Scientist: What surface of the target does this binder cover?

Colleague: A mostly helical face of ClpS, the ATP-dependent Clp protease adapter protein from Bradyrhizobium, with nonpolar side chains flanked by charged ones. Structures and outcomes here are all computed, so no verdict rests on an assay.

Scientist: The target sequence is: MSHGIAKGADVETESGEAPPYLELVLLNDPYTPAEFVTFVLEQVFRMSRERATAIMFSTHSRRRGSCGIFPRSEALAFRDKIQSLAASRRHPLRCALLPASDAPAQHRPSPN

The starting design, a 64-residue minibinder, is: SWGRSPYRFLARAAEDAGLPEAARAFARRAPGDPRALSPEQIEAMERDPRRFLEETYEEIRREQ

The two are predicted to dock like this:
């Protein structure tokens, strides 16, 4: 476990403690192509095309799309991979990490 | 942003989900229907993407 508090865009709360679970959300922007959003979701999260498409529509229509709630270390790794893919394709796609206490208390079904 | 018909994305999703009749119907509709999905449609898709594809296909069939 890291000793520091994550700062900046990857942790939105000022609690003084590292939350054990984070919700990862994609943020809408007017420039990232919809096809890139679905590609990222399939590559990073191994989502089905239909699930990735649903999240893509939510991101574009509702300003954000939830990818799920993950253990902190996994959420940070997913965020880093998304940022790397977006940078490699020069897309401005961004994501935010939210404390699970501020997100819906819903267990994300694991794929079988 | 996306300036294209949502049906092009639904067609790809339906094909990957093993719904080839729905996929063909969505692909035929895509060139002619640029409208965004309604908030209600997006909620339905988030809740159950496969069911949404099936129900949307049934709606298109009823129009024909």
């Amino acid at each position: 476990m890291s000793h520091g508090i994550a700062k900046g865009a990857d942790v939105e709360t000022e609690s003084g403690e590292a939350p054990p679970y984070l919700e990862l959300v994609l943020l809408n922007d007017p420039y990232t192509p919809a096809e890139f959003v679905t590609f990222v979701l399939e590559q990073v999260f191994r989502m089905s095309r239909e699930r990735a498409t649903a999240i893509m529509f939510s991101t574009h229509s509702r300003r954000r799309g939830s990818c799920g709630i993950f253990p902190r270390s996994e959420a940070l790794a997913f965020r880093d991979k998304i940022q790397s893919l977006a940078a490699s394709r020069r897309h401005p796609l961004r994501c935010a990490l939210l404390p699970a206490s501020d997100a819906p208390a819903q267990h994300r079904p694991s794929p079988n | 942003s996306w300036g294209r018909s949502p049906y092009r994305f639904l067609a790809r999703a339906a094909e990957d989900a093993g719904l080839p009749e729905a996929a063909r119907a969505f692909a035929r509709r895509a060139p002619g229907d640029p409208r965004a999905l309604s908030p209600e449609q997006i909620e339905a898709m988030e809740r159950d993407p496969r069911r949404f594809l099936e129900e949307t296909y049934e709606e298109i069939r009823r129009e024909q």

Does the first candidate, R8H with A13S, leave binding unchanged?

Colleague: No, predicted binding goes down. In the binder's first helix, R8 forms a salt bridge with target E35, and A13 rests against target R49 and E50. Histidine is shorter than arginine and mostly neutral, while serine adds polarity to a close contact. Either could hurt, but the candidate has no reliable pose to inspect. The starting design remains the running best.

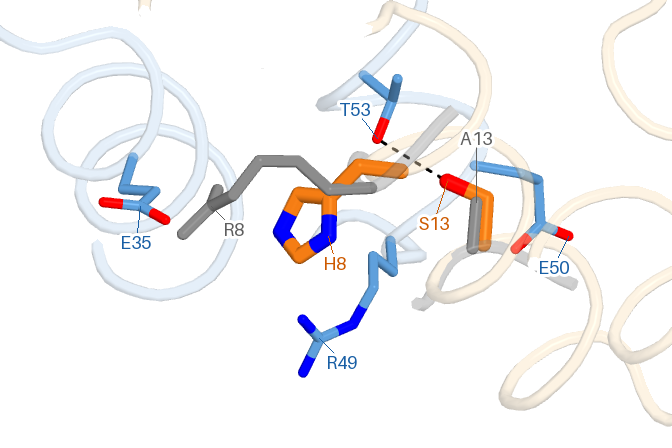
Binder swaps R8H and A13S near target E35, R49, E50 and T53, with old side chains gray, new ones orange and target residues blue. In every panel, a dashed line is a polar contact in that particular model; the text counts only contacts that most of the models share.

Scientist: I'm tempted to drop L37M. Would that mean missing a better binder?

Colleague: No, drop it; binding is predicted to decline. Either side chain at this binder loop position touches target F57, but binder E46 stops packing against target S58. Flexible methionine may support the interface less well than branched leucine.

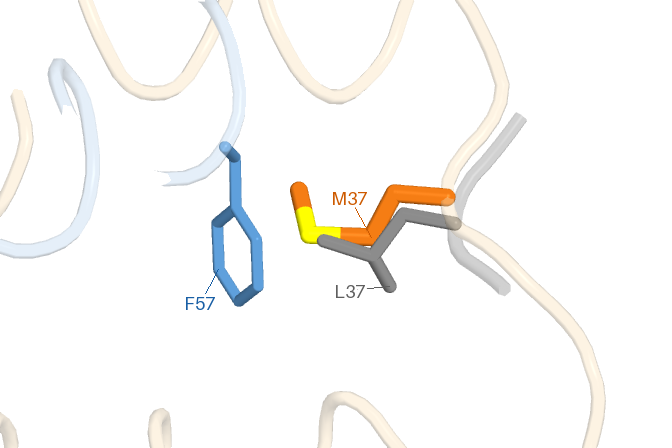
Binder swap L37M beside target F57.

Scientist: What is the net effect of M45Y?

Colleague: A large predicted loss. M45, in the binder's third helix, lies against target T53, A54 and F57. With tyrosine there, the binder has no convincing placement. Perhaps the rigid ring and its polar hydroxyl together are a poor match for that largely nonpolar patch.

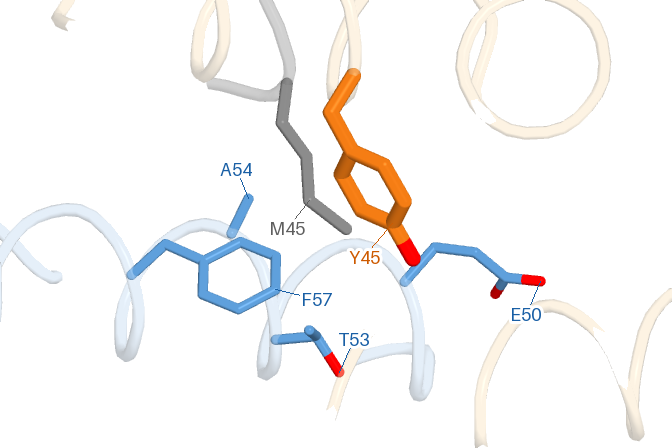
Binder swap M45Y with target E50, T53, A54 and F57.

Scientist: Does a candidate with R4L, D16N, L37T and E43N hold the target more tightly?

Colleague: Seemingly not; its modelled grip loosens greatly, and its pose is uncertain. The swaps remove the charges behind two salt bridges, binder R4 to target E35 and binder D16 to target R49. They also put a smaller, more polar residue beside target F57, while binder E43 only grazes target R62 to begin with. The blame can't be assigned to one swap.

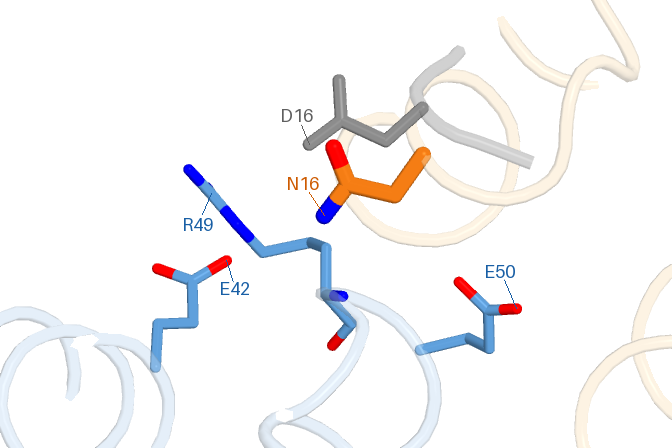
Binder swap D16N near target E42, R49 and E50, with the variant laid onto the earlier pose.

Scientist: Would the binder do better or worse after D16S?

Colleague: Better, by prediction, so this becomes the running best. D16, in the binder's first helix, pairs with target R49 but also sits near the like charge of target E42. Small, neutral serine still touches R49 and avoids that repulsion. The relief may outweigh the lost salt bridge, even though binder R4 also loses its bridge to target E35 and binder A13 its contact with R49.

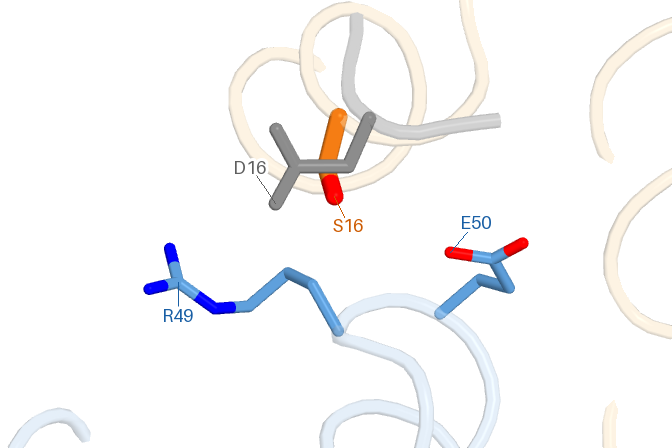
Binder swap D16S beside target R49 and E50.

Scientist: Compared with the running best, does the version with P6L, A17H, P20R and D48R improve binding?

Colleague: No, predicted binding falls steeply, with no dependable pose. Binder P6 sits against target F57, binder A17 only brushes target E50, and the other two make no lasting contact. Replacing two prolines might disturb the binder's shape as well as the F57 contact, though the four effects can't be separated.

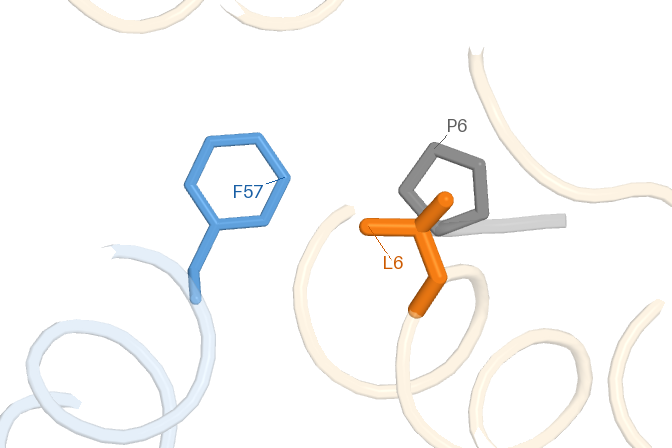
Binder swap P6L beside target F57.

Scientist: Is binding unchanged by R8K with A17V?

Colleague: No, it goes down in the prediction, and the pose shifts. Binder K8 fails to keep arginine's salt bridge to target E35, while the bulkier V17 settles against target E50 and T53. The binder picks up contacts with target T53, S61 and R62, but its P6 leaves target F57 and its F9 leaves target A34 and E35. The new contacts apparently don't repay those losses along the first helix.

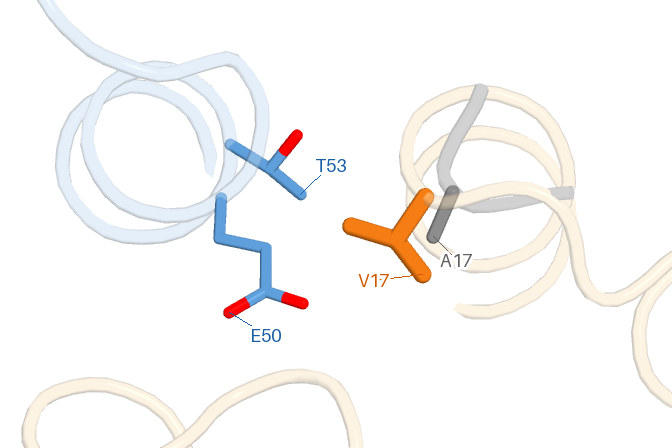
Binder swap A17V near target E50 and T53, with the old binder laid onto the new pose.

Scientist: Would I miss a better binder by skipping E43Q?

Colleague: No, it is expected to bind about the same. Glutamate and glutamine alike only skim target R62 from the binder's third helix, so that charge seems to matter little. A new hydrogen bond from binder W2 to target H60 brings no clear benefit, and the running best stays.

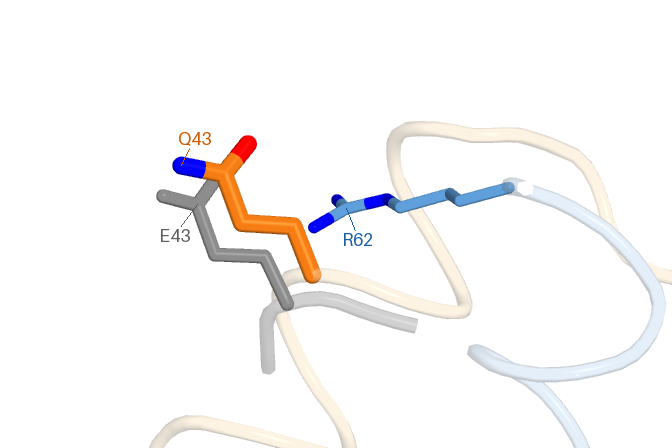
Binder swap E43Q near target R62.

Scientist: What is the net result of S16E with P49E?

Colleague: A heavy loss in predicted binding, leaving no trustworthy pose. Binder S16 touches target R49, and binder P49, in the fourth helix, nestles against target E50 and R51. Glutamate at 16 restores a negative charge where aspartate lay near target E42, and glutamate at 49 brings one toward E50. Repulsion at either site is plausible.

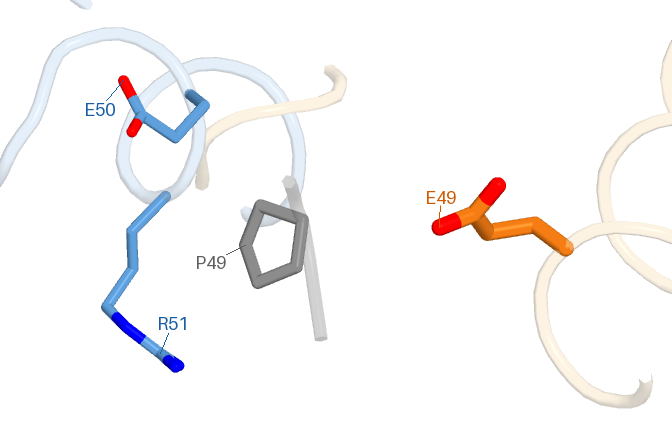
Binder swap P49E near target E50 and R51, with the variant laid onto the earlier pose.

Scientist: Does F9E with M45Y tighten the binder's hold?

Colleague: Seemingly not; the computed hold is far weaker, with no settled pose. Binder F9 spans target A34, E35, M56 and F57, so glutamate would trade a broad ring contact for a like charge beside E35. But M45Y is already very damaging alone, so this says little about F9E itself.

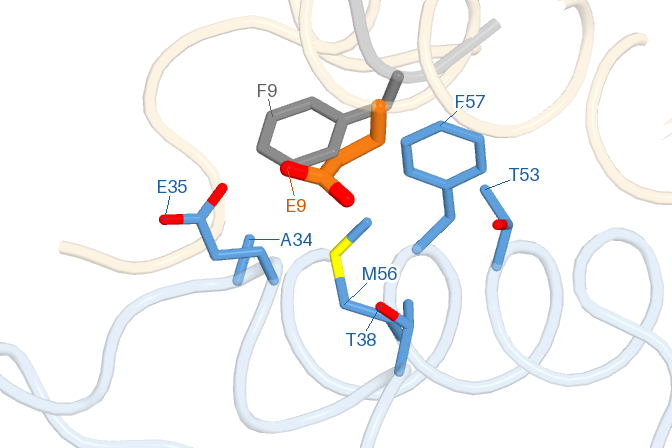
Binder swap F9E with target A34, E35, T38, T53, M56 and F57.

Scientist: Better or worse after S1H, F9K, P39D and L53N?

Colleague: Much worse, the prediction suggests, and the binder's placement is unclear. Binder S1, P39 and L53 make only glancing contact with target H60, R62 and E50, respectively. Losing the F9 ring is the natural suspect, since lysine lacks its flat packing surface, but the other swaps could also unsettle the binder.

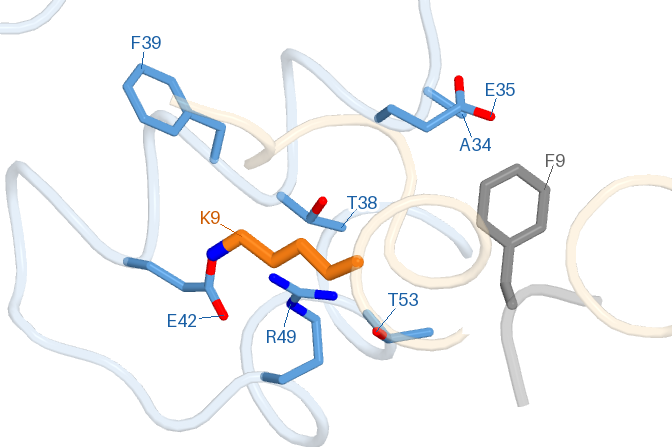
Binder swap F9K near target A34, E35, T38, F39, E42, R49 and T53, with the variant laid onto the earlier pose.

Scientist: Does P39N with M45F improve on the running best?

Colleague: Yes, predicted binding improves, and both swaps carry forward. In the binder's third helix, N39 hydrogen-bonds to target S61, where proline only grazed target R62. F45 keeps methionine's contacts with target T53, A54 and F57, and binder E46 now also leans on A54. Neither swap can claim the gain alone. Still, a ring evidently can fit at 45, which points to the hydroxyl as tyrosine's likely problem.

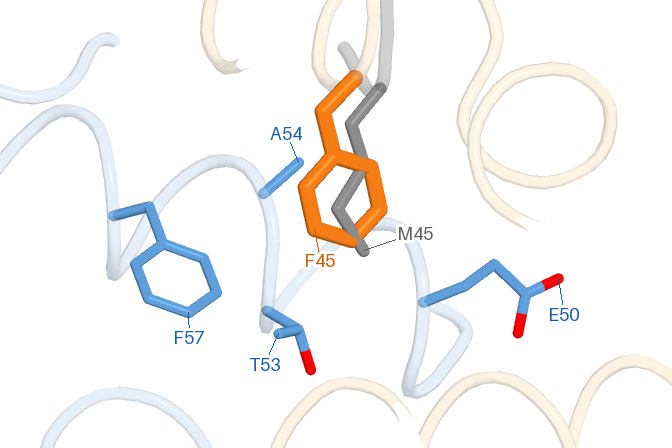
Binder swap M45F with target E50, T53, A54 and F57.

Scientist: Does F9H leave binding as it is?

Colleague: Yes, essentially unchanged in the prediction, so the running best keeps F9. The smaller histidine ring holds on to target M56 and F57 but gives up A34 and E35, while binder R12 gains a salt bridge to E35. Those changes may offset each other, and a more polar ring seems acceptable here.

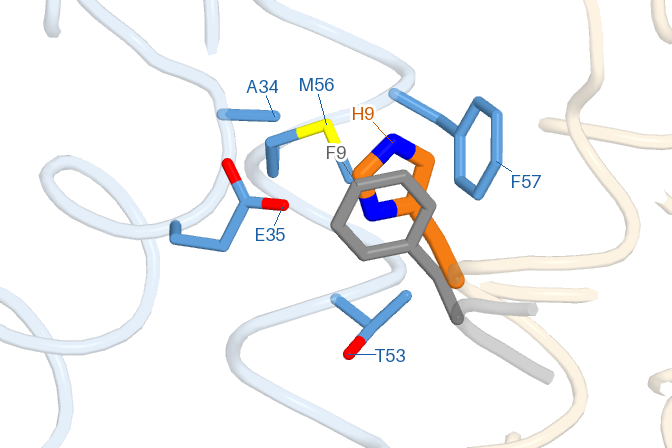
Binder swap F9H with target A34, E35, T53, M56 and F57.

Scientist: Suppose I leave out E46Y. Do I lose a better binder?

Colleague: No, its predicted binding drops sharply, and no credible pose emerges. E46, in the binder's third helix, lies against target A54 and S58, hydrogen-bonds to S58 and forms a salt bridge with target R62. Bulky, uncharged tyrosine probably can't reproduce that arrangement.

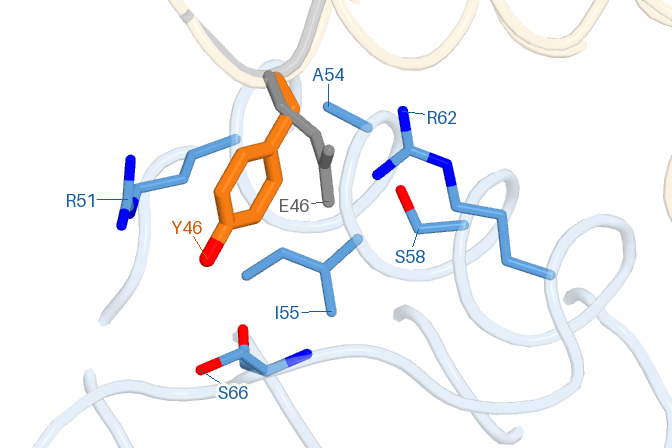
Binder swap E46Y near target R51, A54, I55, S58, R62 and S66, with the variant laid onto the earlier pose.

Scientist: What do P6A and A13E do to binding overall?

Colleague: They give a large predicted loss, without a well-defined pose. Alanine at binder position 6 offers target F57 less surface than proline does. Binder A13 sits right against target E50, where glutamate would add both bulk and a like charge. Either could be responsible.

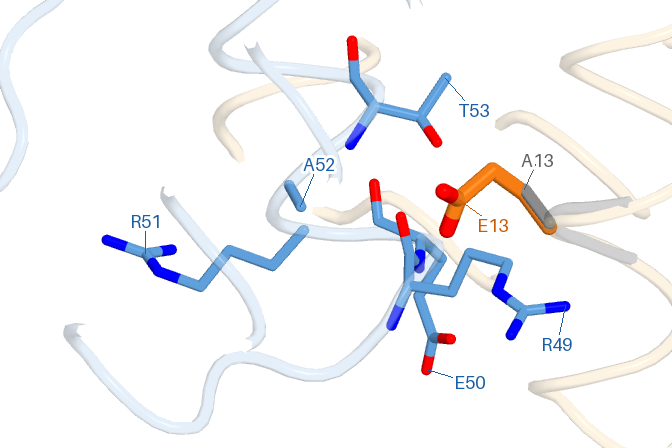
Binder swap A13E near target R49, E50, R51, A52 and T53, with the variant laid onto the earlier pose.

Scientist: Does the candidate with R4F, F9H, L37F and N39E grip more tightly?

Colleague: Seemingly yes, in the prediction, and it becomes the running best. Binder R4, whose salt bridge to target E35 is present again in the preceding design, gives way to a ring that reaches from the opening loop to target A34, M56, F57 and H60. Binder H9 keeps all four of F9's partners this time, and binder F37 takes over leucine's contact with target F57. Binder E39 loses the hydrogen bond to target S61, and binder W2 leaves F57. The broad F4 contact is an appealing explanation, but no candidate tests it alone.

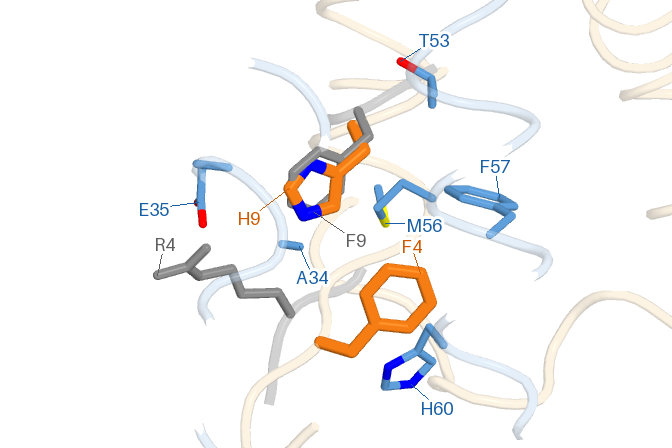
Binder swaps R4F and F9H with target A34, E35, T53, M56, F57 and H60.

Scientist: Would the binder fare better or worse after S16K?

Colleague: Far worse, by prediction, with the pose left in doubt. Binder S16 rests against target R49, and lysine would put a long, positively charged side chain beside that arginine. Since serine also beats aspartate, this spot seems to suit something small and neutral.

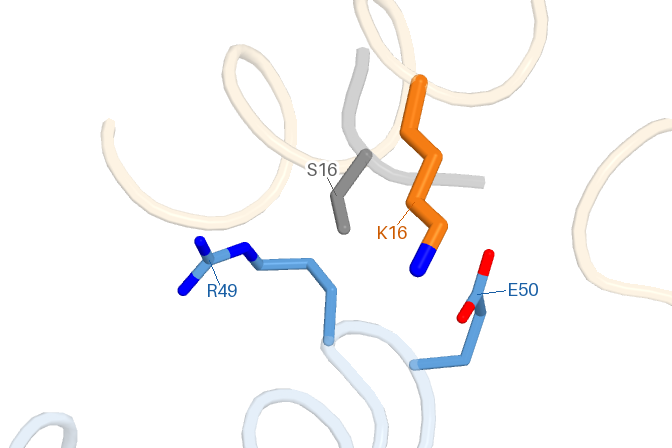
Binder swap S16K beside target R49 and E50.

Scientist: Which design comes out best overall?

Colleague: The one carrying R4F, F9H, D16S, L37F, P39E and M45F relative to the start. It is predicted to bind far better than the starting design, with a confidently modelled interface.

Its sequence is: SWGFSPYRHLARAAESAGLPEAARAFARRAPGDPRAFSEEQIEAFERDPRRFLEETYEEIRREQ

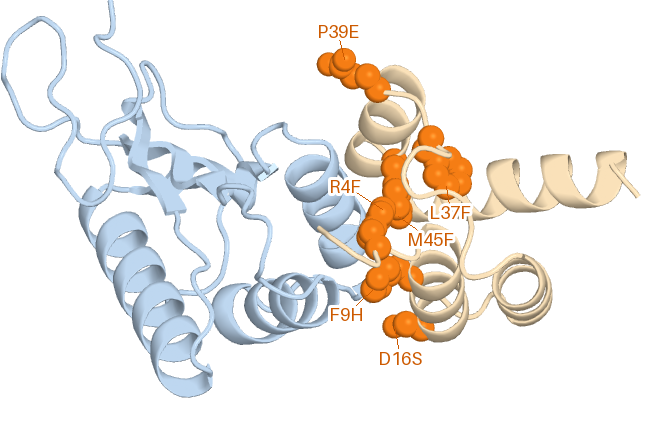
The final complex, with the target pale blue, the binder pale orange and side chains that differ from the start as orange spheres.

Scientist: So what does this target want from a binder?

Colleague: The predictions favor surrounding target F57 with rings and nonpolar side chains, here binder F4, P6, H9, L10, F37, I42 and F45. Binder position 4 also covers target A34, M56 and H60, position 9 accepts phenylalanine or histidine, and position 45 takes phenylalanine or methionine. Around that core, they favor binder R8 pairing with target E35, and binder E46 hydrogen-bonding to target S58 and, through the backbone, to R51. Near target R49 and E50, compact, uncharged residues fare best: binder A13, S16 and P49.

They disfavor tyrosine at binder positions 45 and 46, and either charge at 16. Charges at 9, 13 and 49, or replacing P6, also look risky, though that evidence comes only from combined swaps.